# Recognition of ribosomal protein uL22 by a helical minibinder

The target is bacterial large ribosomal subunit protein uL22: MLKESKCQVKFIRQSPYKVRFVLDSVRGKKVNYALSSLNFSNKKAAVFIQKALNSAVSNFSQANENFDSDLLYVKEAFVDEGPKIKRFRPRAMGRASKILKRTSHLTVVVGEKGK

The starting design is a minibinder of 67 residues: PSPMERALAATVRAVREGTDEAIYRAKLRIVEVFDEDETEENERLFLEAVRIFYRGLREHRRRRHHQ

Structure prediction before any mutation:
């Protein structure tokens, strides 16, 4: 686990498949590219992924005094399912008059290219 | 057409264009629209959009990496 840093953002109030949907576009990319691409949106998933990436870079810089941020890349990124929260839909038809709001746990790992 | 149906149509256009920028923006937009009204019908449309993105993205990646 040398030359990499991890960050987790837990209890994200957005479903795992929404977060994964956005996350798949940044996995394997350079961190600076991922951050610039996420800047096009101030919405939930983009903000949480930006937060996770910025925290992982900060953790990396604390452990590594001489690194080039242009060489950092998203080594791993994945989402685990968090707890579900029940809500009730007004005037919903049919069998499920309630909806389940899903939550997510986001994990990102950044490393320096060249290891 | 509903906001979700419009977002799905925009998804199809973004995949056809195929640039990372177009796909990325369309992904963020459809998530935003779904967040505003999470009905069962809109969830179905969102999952269809996800399938469209993954199929199109896989074909673009395959052609660039392993043609």
């Amino acid at each position: 686990m040398l030359k990499e840093s991890k960050c987790q953002v837990k209890f994200i109030r957005q479903s795992p498949y929404k977060v994964r949907f956005v996350l798949d576009s940044v996995r394997g990319k350079k961190v600076n590219y991922a951050l610039s691409s996420l800047n096009f949106s101030n919405k939930k998933a983009a903000v949480f992924i930006q937060k996770a990436l910025n925290s992982a870079v900060s953790n990396f810089s604390q452990a590594n005094e001489n690194f080039d941020s242009d060489l950092l890349y998203v080594k791993e990124a994945f989402v685990d399912e968090g707890p579900k929260i029940k809500r009730f839909r007004p005037r919903a038809m049919g069998r499920a008059s309630k909806i389940l709001k899903r939550t997510s746990h986001l994990t990102v790992v950044v490393g320096e290219k060249g290891k | 057409p509903s906001p979700m149906e419009r977002a799905l149509a925009a998804t199809v256009r973004a995949v056809r264009e195929g640039t990372d920028e177009a796909i990325y923006r369309a992904k963020l937009r459809i998530v935003e629209v779904f967040d505003e009204d999470e009905t069962e019908e809109n969830e179905r449309l969102f999952l269809e959009a996800v399938r469209i993105f993954y199929r199109g993205l896989r074909e673009h990646r395959r052609r660039r990496h392993h043609q």

The site lies mainly on the target's helices. It offers the aromatic rings of Tyr17 and Phe21, a neighbouring patch around Ser25, Ser37 and Leu38, and positive charges that include Lys18, Lys43, Lys101 and Arg102. The binder faces it with its second and third helices and the loop between them.

All structures and binding outcomes here are computed, and none is measured. Each mutant is made from, and compared with, the current lead, which at first is the starting design.

## Arginine 25 to lysine, lysine 27 to glutamine, isoleucine 30 to threonine

These edits weaken predicted binding. In the lead, binder Arg25 rests on target Phe40, Lys27 hydrogen bonds to target Ser25 and the Phe21 backbone, and Ile30 touches target Phe21. The mutant cannot be placed reliably, so its contacts are unknown. Shorter side chains may cover Phe21 less well.

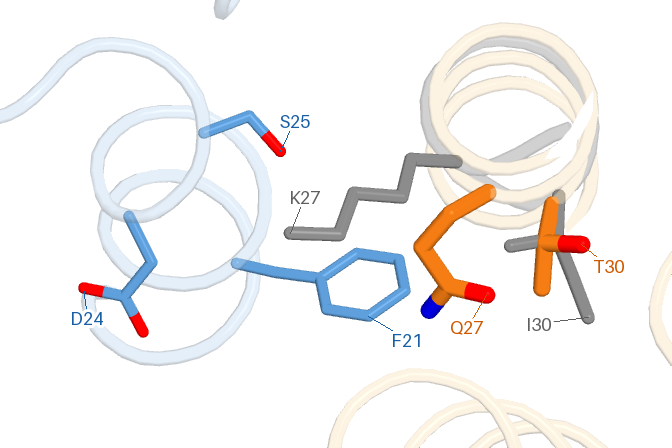
Lysine 27 to glutamine and isoleucine 30 to threonine are overlaid on the earlier pose near target Phe21, Asp24 and Ser25, with old side chains gray, new ones orange and target residues blue. Dashes in these pictures mark polar contacts in a single prediction; the description keeps to bonds found in a majority of the models.

## Phenylalanine 46 to tyrosine, phenylalanine 53 to alanine

All told, this mutant is predicted to bind more weakly, and its position is uncertain. Binder Phe46 lies against target Tyr17, Lys18 and Phe21, while Phe53 also meets Phe21. Tyrosine brings a hydroxyl into a largely nonpolar contact and alanine removes a ring. Either could be costly.

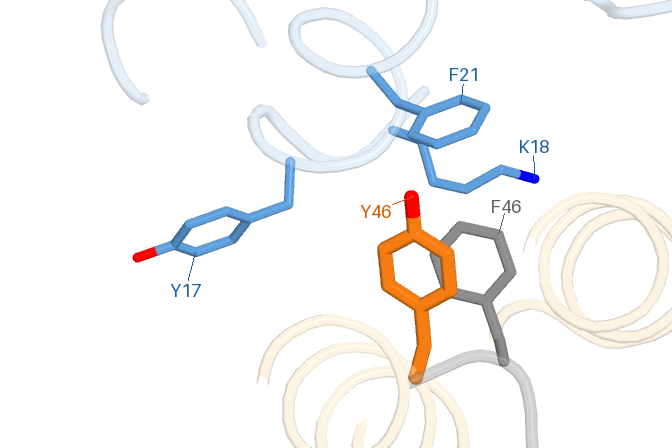
Phenylalanine 46 to tyrosine is shown beside target Tyr17, Lys18 and Phe21.

## Isoleucine 30 to tyrosine, glutamate 38 to glutamine

The mutant shows reduced binding in the model, with no dependable placement. Neutral glutamine cannot reproduce the salt bridges from binder Glu38 to target Lys18 and Lys101, and tyrosine may be too bulky for the space Ile30 fills beside target Phe21.

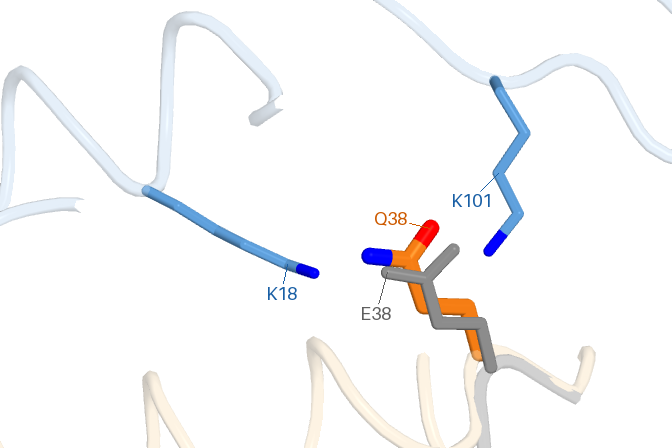
Glutamate 38 to glutamine is overlaid on the earlier pose near target Lys18 and Lys101.

## Alanine 22 to serine, glycine 56 to valine

This pair pushes predicted binding sharply upward, and the mutant becomes the current lead. Neither position touches the target steadily, before or after, so direct contacts do not explain the gain. Replacing a flexible glycine may steady the third helix. Elsewhere, binder Asp20 gains a hydrogen bond to target Tyr33 and binder Glu43 meets target Arg102, while binder Asp35 loses its bond to target Gln14.

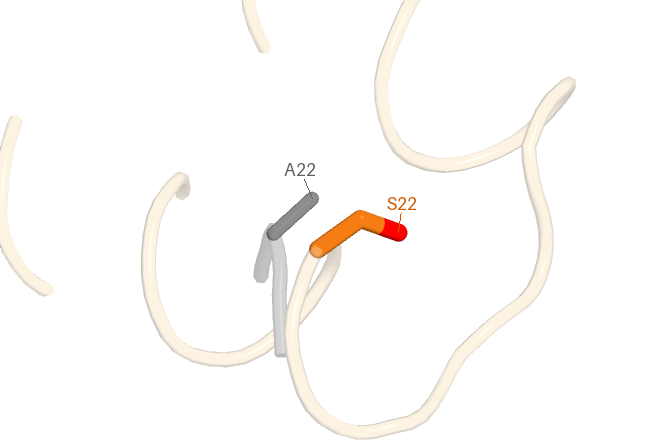
Alanine 22 to serine is shown with no target residue close enough to draw.

## Tyrosine 24 to phenylalanine, lysine 27 to arginine, glutamate 32 to lysine

For these edits, the direction of predicted binding is upward, and all are carried into the new lead. Binder Phe24 keeps the tyrosine's contacts with target Ser25, Ser37 and Leu38 but leaves Val22. Arg27 retains the hydrogen bond to the target's Phe21 backbone and extends its broad guanidinium group toward target Asp24, plausibly a good match for that acid. Binder Lys32 comes to lie against target Lys43. The individual contributions cannot be separated.

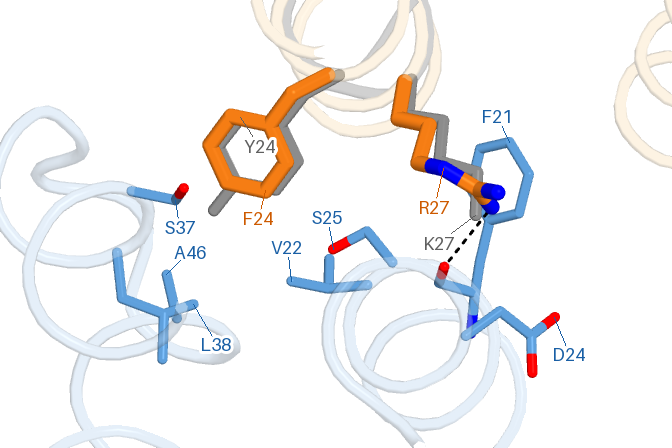
Tyrosine 24 to phenylalanine and lysine 27 to arginine are shown near target Phe21, Asp24, Ser25, Ser37 and Leu38.

## Phenylalanine 24 to leucine, valine 50 to alanine

Modelled engagement of the target wanes greatly. Binder Leu24 still touches target Ser25, Ser37 and Leu38, and Ala50 still touches target Phe21. The partners are the same, but smaller side chains probably bury less surface. Binder Asp20 also loses its bond to target Tyr33.

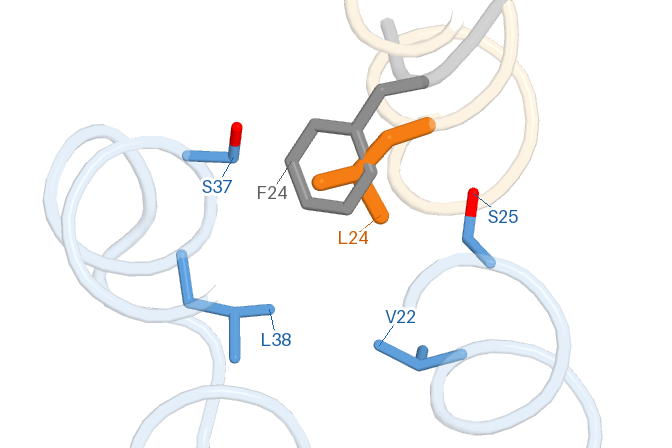
Phenylalanine 24 to leucine is shown beside target Val22, Ser25, Ser37 and Leu38.

## Arginine 27 to alanine, lysine 32 to glutamate, aspartate 37 to glutamate

These edits greatly weaken predicted binding, and the binder shifts on the target. Its Ala27 still touches target Phe21, but gives up the backbone hydrogen bond and the contacts with target Asp24 and Ser25. Binder Glu32 gains a hydrogen bond to target Ser41, and position 37 makes no steady contact in either form. The lost arginine is the likeliest cause.

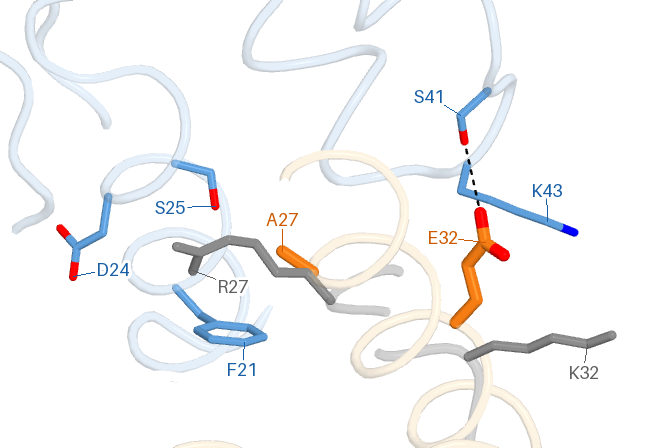
Arginine 27 to alanine and lysine 32 to glutamate are shown with target Phe21, Asp24, Ser25, Ser41 and Lys43.

## Glutamate 43 to valine, phenylalanine 46 to leucine, phenylalanine 53 to tryptophan

Overall, this mutant is expected to bind far more weakly. Binder Val43 keeps contact with target Tyr17 but forfeits the salt bridge to target Arg102. Leu46 reaches target Tyr17 and Lys18 but no longer Phe21, and the larger Trp53 touches Phe21 without finding new partners. Both lost interactions may matter.

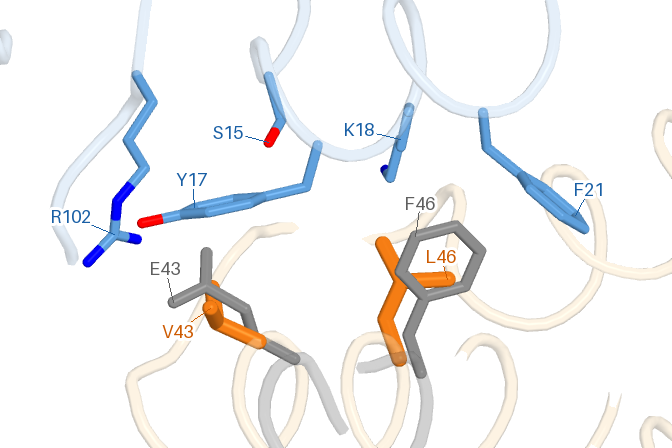
Phenylalanine 46 to leucine and glutamate 43 to valine are shown with target Tyr17, Lys18, Phe21 and Arg102.

## Glutamate 38 to proline, glutamate 40 to histidine, valine 50 to alanine

The mutant shows much reduced predicted binding and no trustworthy arrangement. Proline removes the binder charge paired with target Lys18 and constrains the loop, while alanine trims the side chain at 50 against target Phe21. Binder Glu40 only grazes target Leu100, making its replacement a less obvious cause.

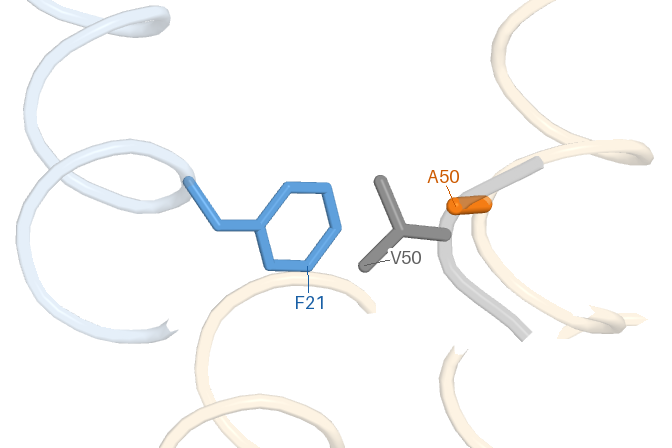
Valine 50 to alanine is overlaid on the earlier pose beside target Phe21.

## Arginine 27 to valine, phenylalanine 46 to arginine

This pair drives computed binding steeply downward and leaves the placement unresolved. Valine's side chain cannot donate the hydrogen bond that binder Arg27 gives the target's Phe21 backbone. Arginine at 46 would replace a ring with a positive charge beside target Lys18, probably a poor match.

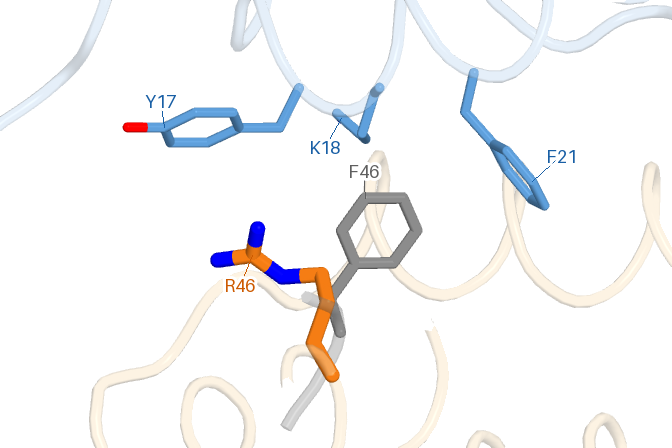
Phenylalanine 46 to arginine is overlaid on the earlier pose near target Tyr17, Lys18 and Phe21.

## Arginine 27 to lysine, glutamate 43 to aspartate

Here the direction of predicted binding is downward, although both charges are conserved. Binder Lys27 keeps the bond to the target's Phe21 backbone and adds one to target Ser25, but loses Asp24. Binder Asp43 keeps the salt bridge to target Arg102 but leaves Tyr17. Reach and shape appear to matter alongside charge.

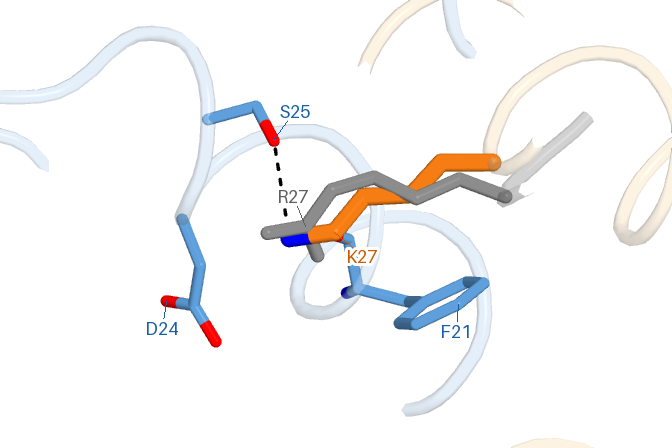
Arginine 27 to lysine is shown beside target Phe21, Asp24 and Ser25.

## Phenylalanine 24 to arginine, glutamate 43 to asparagine, phenylalanine 53 to tyrosine

Predicted engagement falls away sharply, and the model cannot settle where the mutant sits. Arginine would put a charge where binder Phe24 covers target Leu38, asparagine cannot form a salt bridge with target Arg102, and tyrosine adds a hydroxyl to a ring bordering target Phe21. Any of these could contribute.

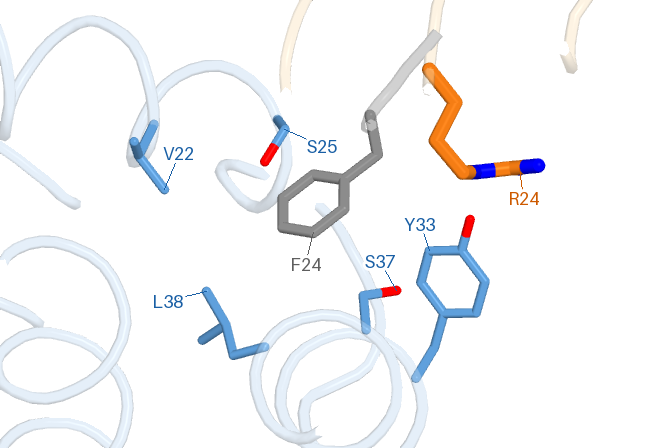
Phenylalanine 24 to arginine is overlaid on the earlier pose near target Ser25, Tyr33, Ser37 and Leu38.

## Arginine 27 to methionine, isoleucine 30 to alanine, lysine 32 to glutamate

These edits severely weaken predicted binding, leaving the new contacts uncertain. Methionine is long but lacks the hydrogen bond donors of binder Arg27, and alanine shortens another side chain against target Phe21. Glutamate at 32 seems less suspect, since its charge complements the neighbouring target Lys43.

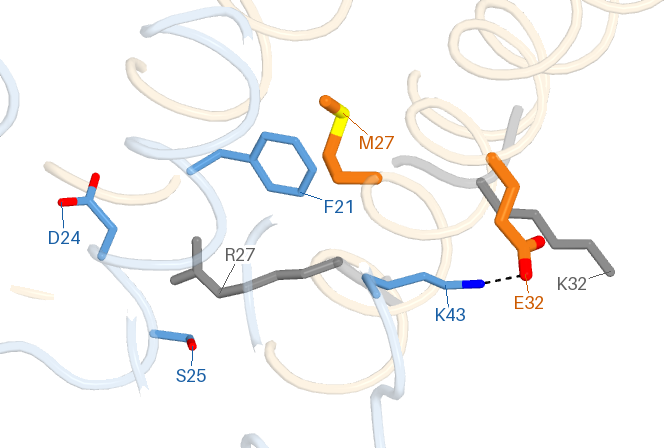
Arginine 27 to methionine and lysine 32 to glutamate are shown with target Phe21, Asp24, Ser25 and Lys43.

## Valine 31 to phenylalanine, glutamate 43 to alanine, tyrosine 54 to phenylalanine

Taken together, the mutant is predicted to bind much more weakly, without a well-defined position. A ring may crowd the space binder Val31 occupies against target Lys18 and Phe21. The other edits remove the carboxylate paired with target Arg102 and the hydroxyl bonded to target Asp24.

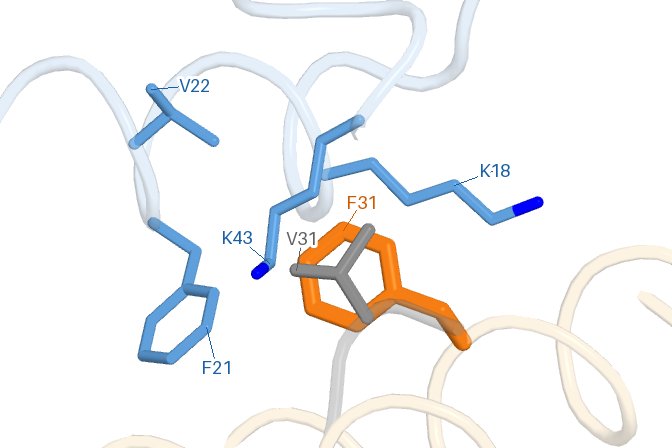
Valine 31 to phenylalanine is shown with target Lys18, Phe21, Val22 and Lys43.

## Phenylalanine 24 to leucine, glutamate 43 to methionine

The mutant shows greatly reduced binding in the model. Binder Leu24 again keeps the ring's target partners, while Met43 touches target Tyr17 but loses Arg102. The result fits a preference for a ring at 24 and an acid at 43, without isolating either.

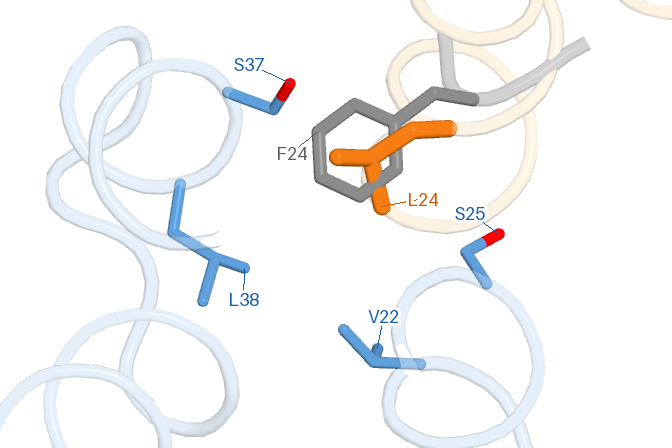
Phenylalanine 24 to leucine is shown against target Val22, Ser25, Ser37 and Leu38.

## Aspartate 35 to phenylalanine, glutamate 38 to glutamine, phenylalanine 46 to valine

These edits push predicted binding far downward, and no reliable placement emerges. Binder Asp35 and Glu38 both form salt bridges with target Lys18, and Phe46 lies against it as well as target Tyr17 and Phe21. Removing the acids and the ring together probably leaves that lysine poorly accommodated.

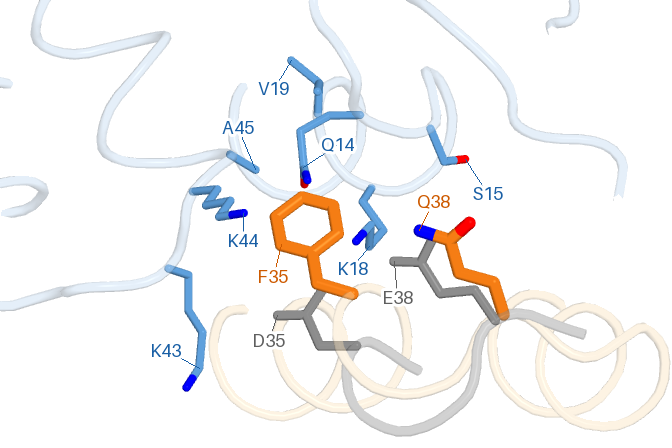
Aspartate 35 to phenylalanine and glutamate 38 to glutamine are overlaid on the earlier pose near target Gln14, Lys18 and Lys44.

## Aspartate 20 to tryptophan, phenylalanine 34 to methionine, leucine 47 to arginine

The direction of expected binding is steeply downward. Binder Trp20 trades a hydrogen bond to target Tyr33 for one to the Ser25 backbone, and spreads across target Val26, Lys29, Tyr33 and Ser37. Binder Arg47 keeps contact with target Tyr17. However, Met34 only skims target Lys18, where Phe34 rested, and binder Asp35 and Glu38 lose their salt bridges to it. Added surface at one end apparently cannot offset losses at the other.

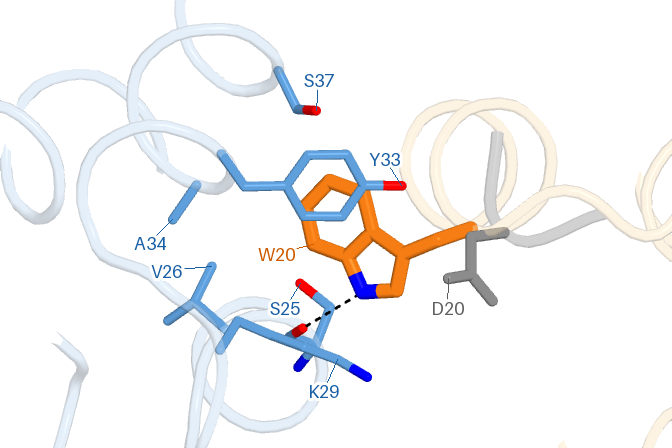
Aspartate 20 to tryptophan is shown with target Ser25, Val26, Lys29, Tyr33 and Ser37.

## Glycine 18 to aspartate, lysine 32 to glutamate, aspartate 37 to glutamate

Predicted engagement intensifies, and this mutant becomes the current lead. Binder Glu32, restored to its starting identity, hydrogen bonds to target Ser41 while staying against Lys43. Positions 18 and 37 make no steady contact, though added negative charge may suit this basic target. Binder Glu21 replaces Asp20 in bonding to target Tyr33.

The same edits at 32 and 37 fared badly alongside arginine 27 to alanine. That contrast points to the arginine's importance, although Asp18 may also help here.

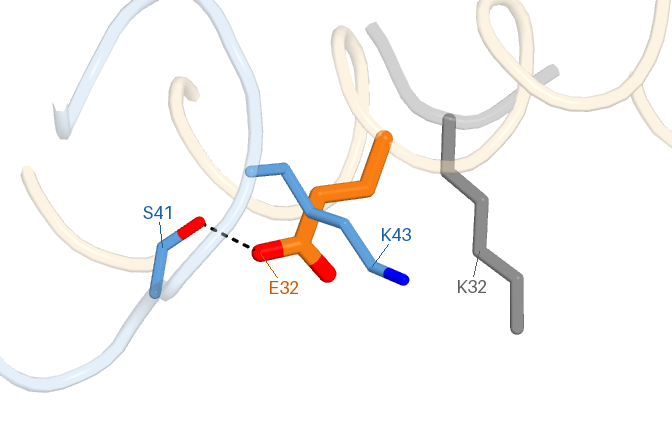
Lysine 32 to glutamate is shown beside target Ser41 and Lys43.

## Arginine 27 to glutamine, glutamate 32 to alanine, phenylalanine 34 to glutamine

These edits greatly weaken predicted binding. Binder Gln27 keeps a hydrogen bond to target Ser25, but loses the bond to the Phe21 backbone and the salt bridge that Arg27 now makes with target Asp24. Ala32 loses the bond to target Ser41, and Gln34 lacks the lead's backbone bond to target Lys18. The loss may be shared among these polar interactions.

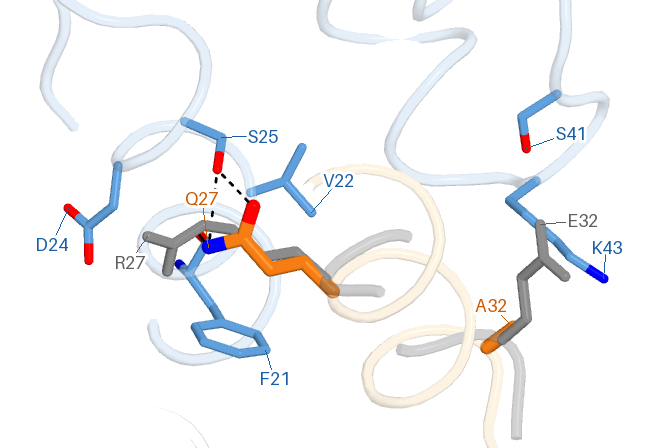
Arginine 27 to glutamine and glutamate 32 to alanine are shown with target Phe21, Asp24, Ser25, Ser41 and Lys43.

## The resulting design and what uL22 favors

The current lead is the best design overall, with a confidently modelled interface and far stronger predicted binding than the start. It carries the new residues Asp18, Ser22, Phe24, Arg27, Glu37 and Val56.

Its sequence is: PSPMERALAATVRAVREDTDESIFRARLRIVEVFDEEETEENERLFLEAVRIFYRVLREHRRRRHHQ

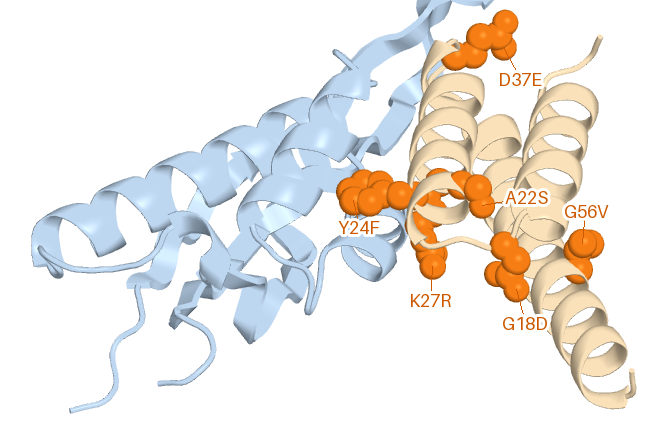
The final complex is shown with the target pale blue, the binder pale orange and side chains that differ from the start as orange spheres.

Because every mutant combines edits, preferences at single positions are inferences. The predictions favor a nonpolar enclosure for target Phe21, built from binder Ile30, Phe46, Val50, Phe53 and Tyr54, with Leu47 against target Tyr17 and a compact Val31 against target Lys18. They also favor a ring at binder position 24 to cover the patch around target Leu38.

Among polar groups, they favor arginine at binder position 27, which reaches target Asp24, Ser25 and the Phe21 backbone, with the Tyr54 hydroxyl also bonding to Asp24. Acids suit the basic rim: binder Glu32 beside target Ser41 and Lys43, Asp35 at Lys18, Glu38 at Lys44 and Lys101, and Glu43 at Arg102. Binder Ser22 and Val56 are worth keeping as a pair, despite making no steady contact.

The predictions disfavor replacing binder Arg27, shrinking the side chains around target Phe21, putting charges in place of binder Phe24 or Phe46, and neutralizing the acids along the rim.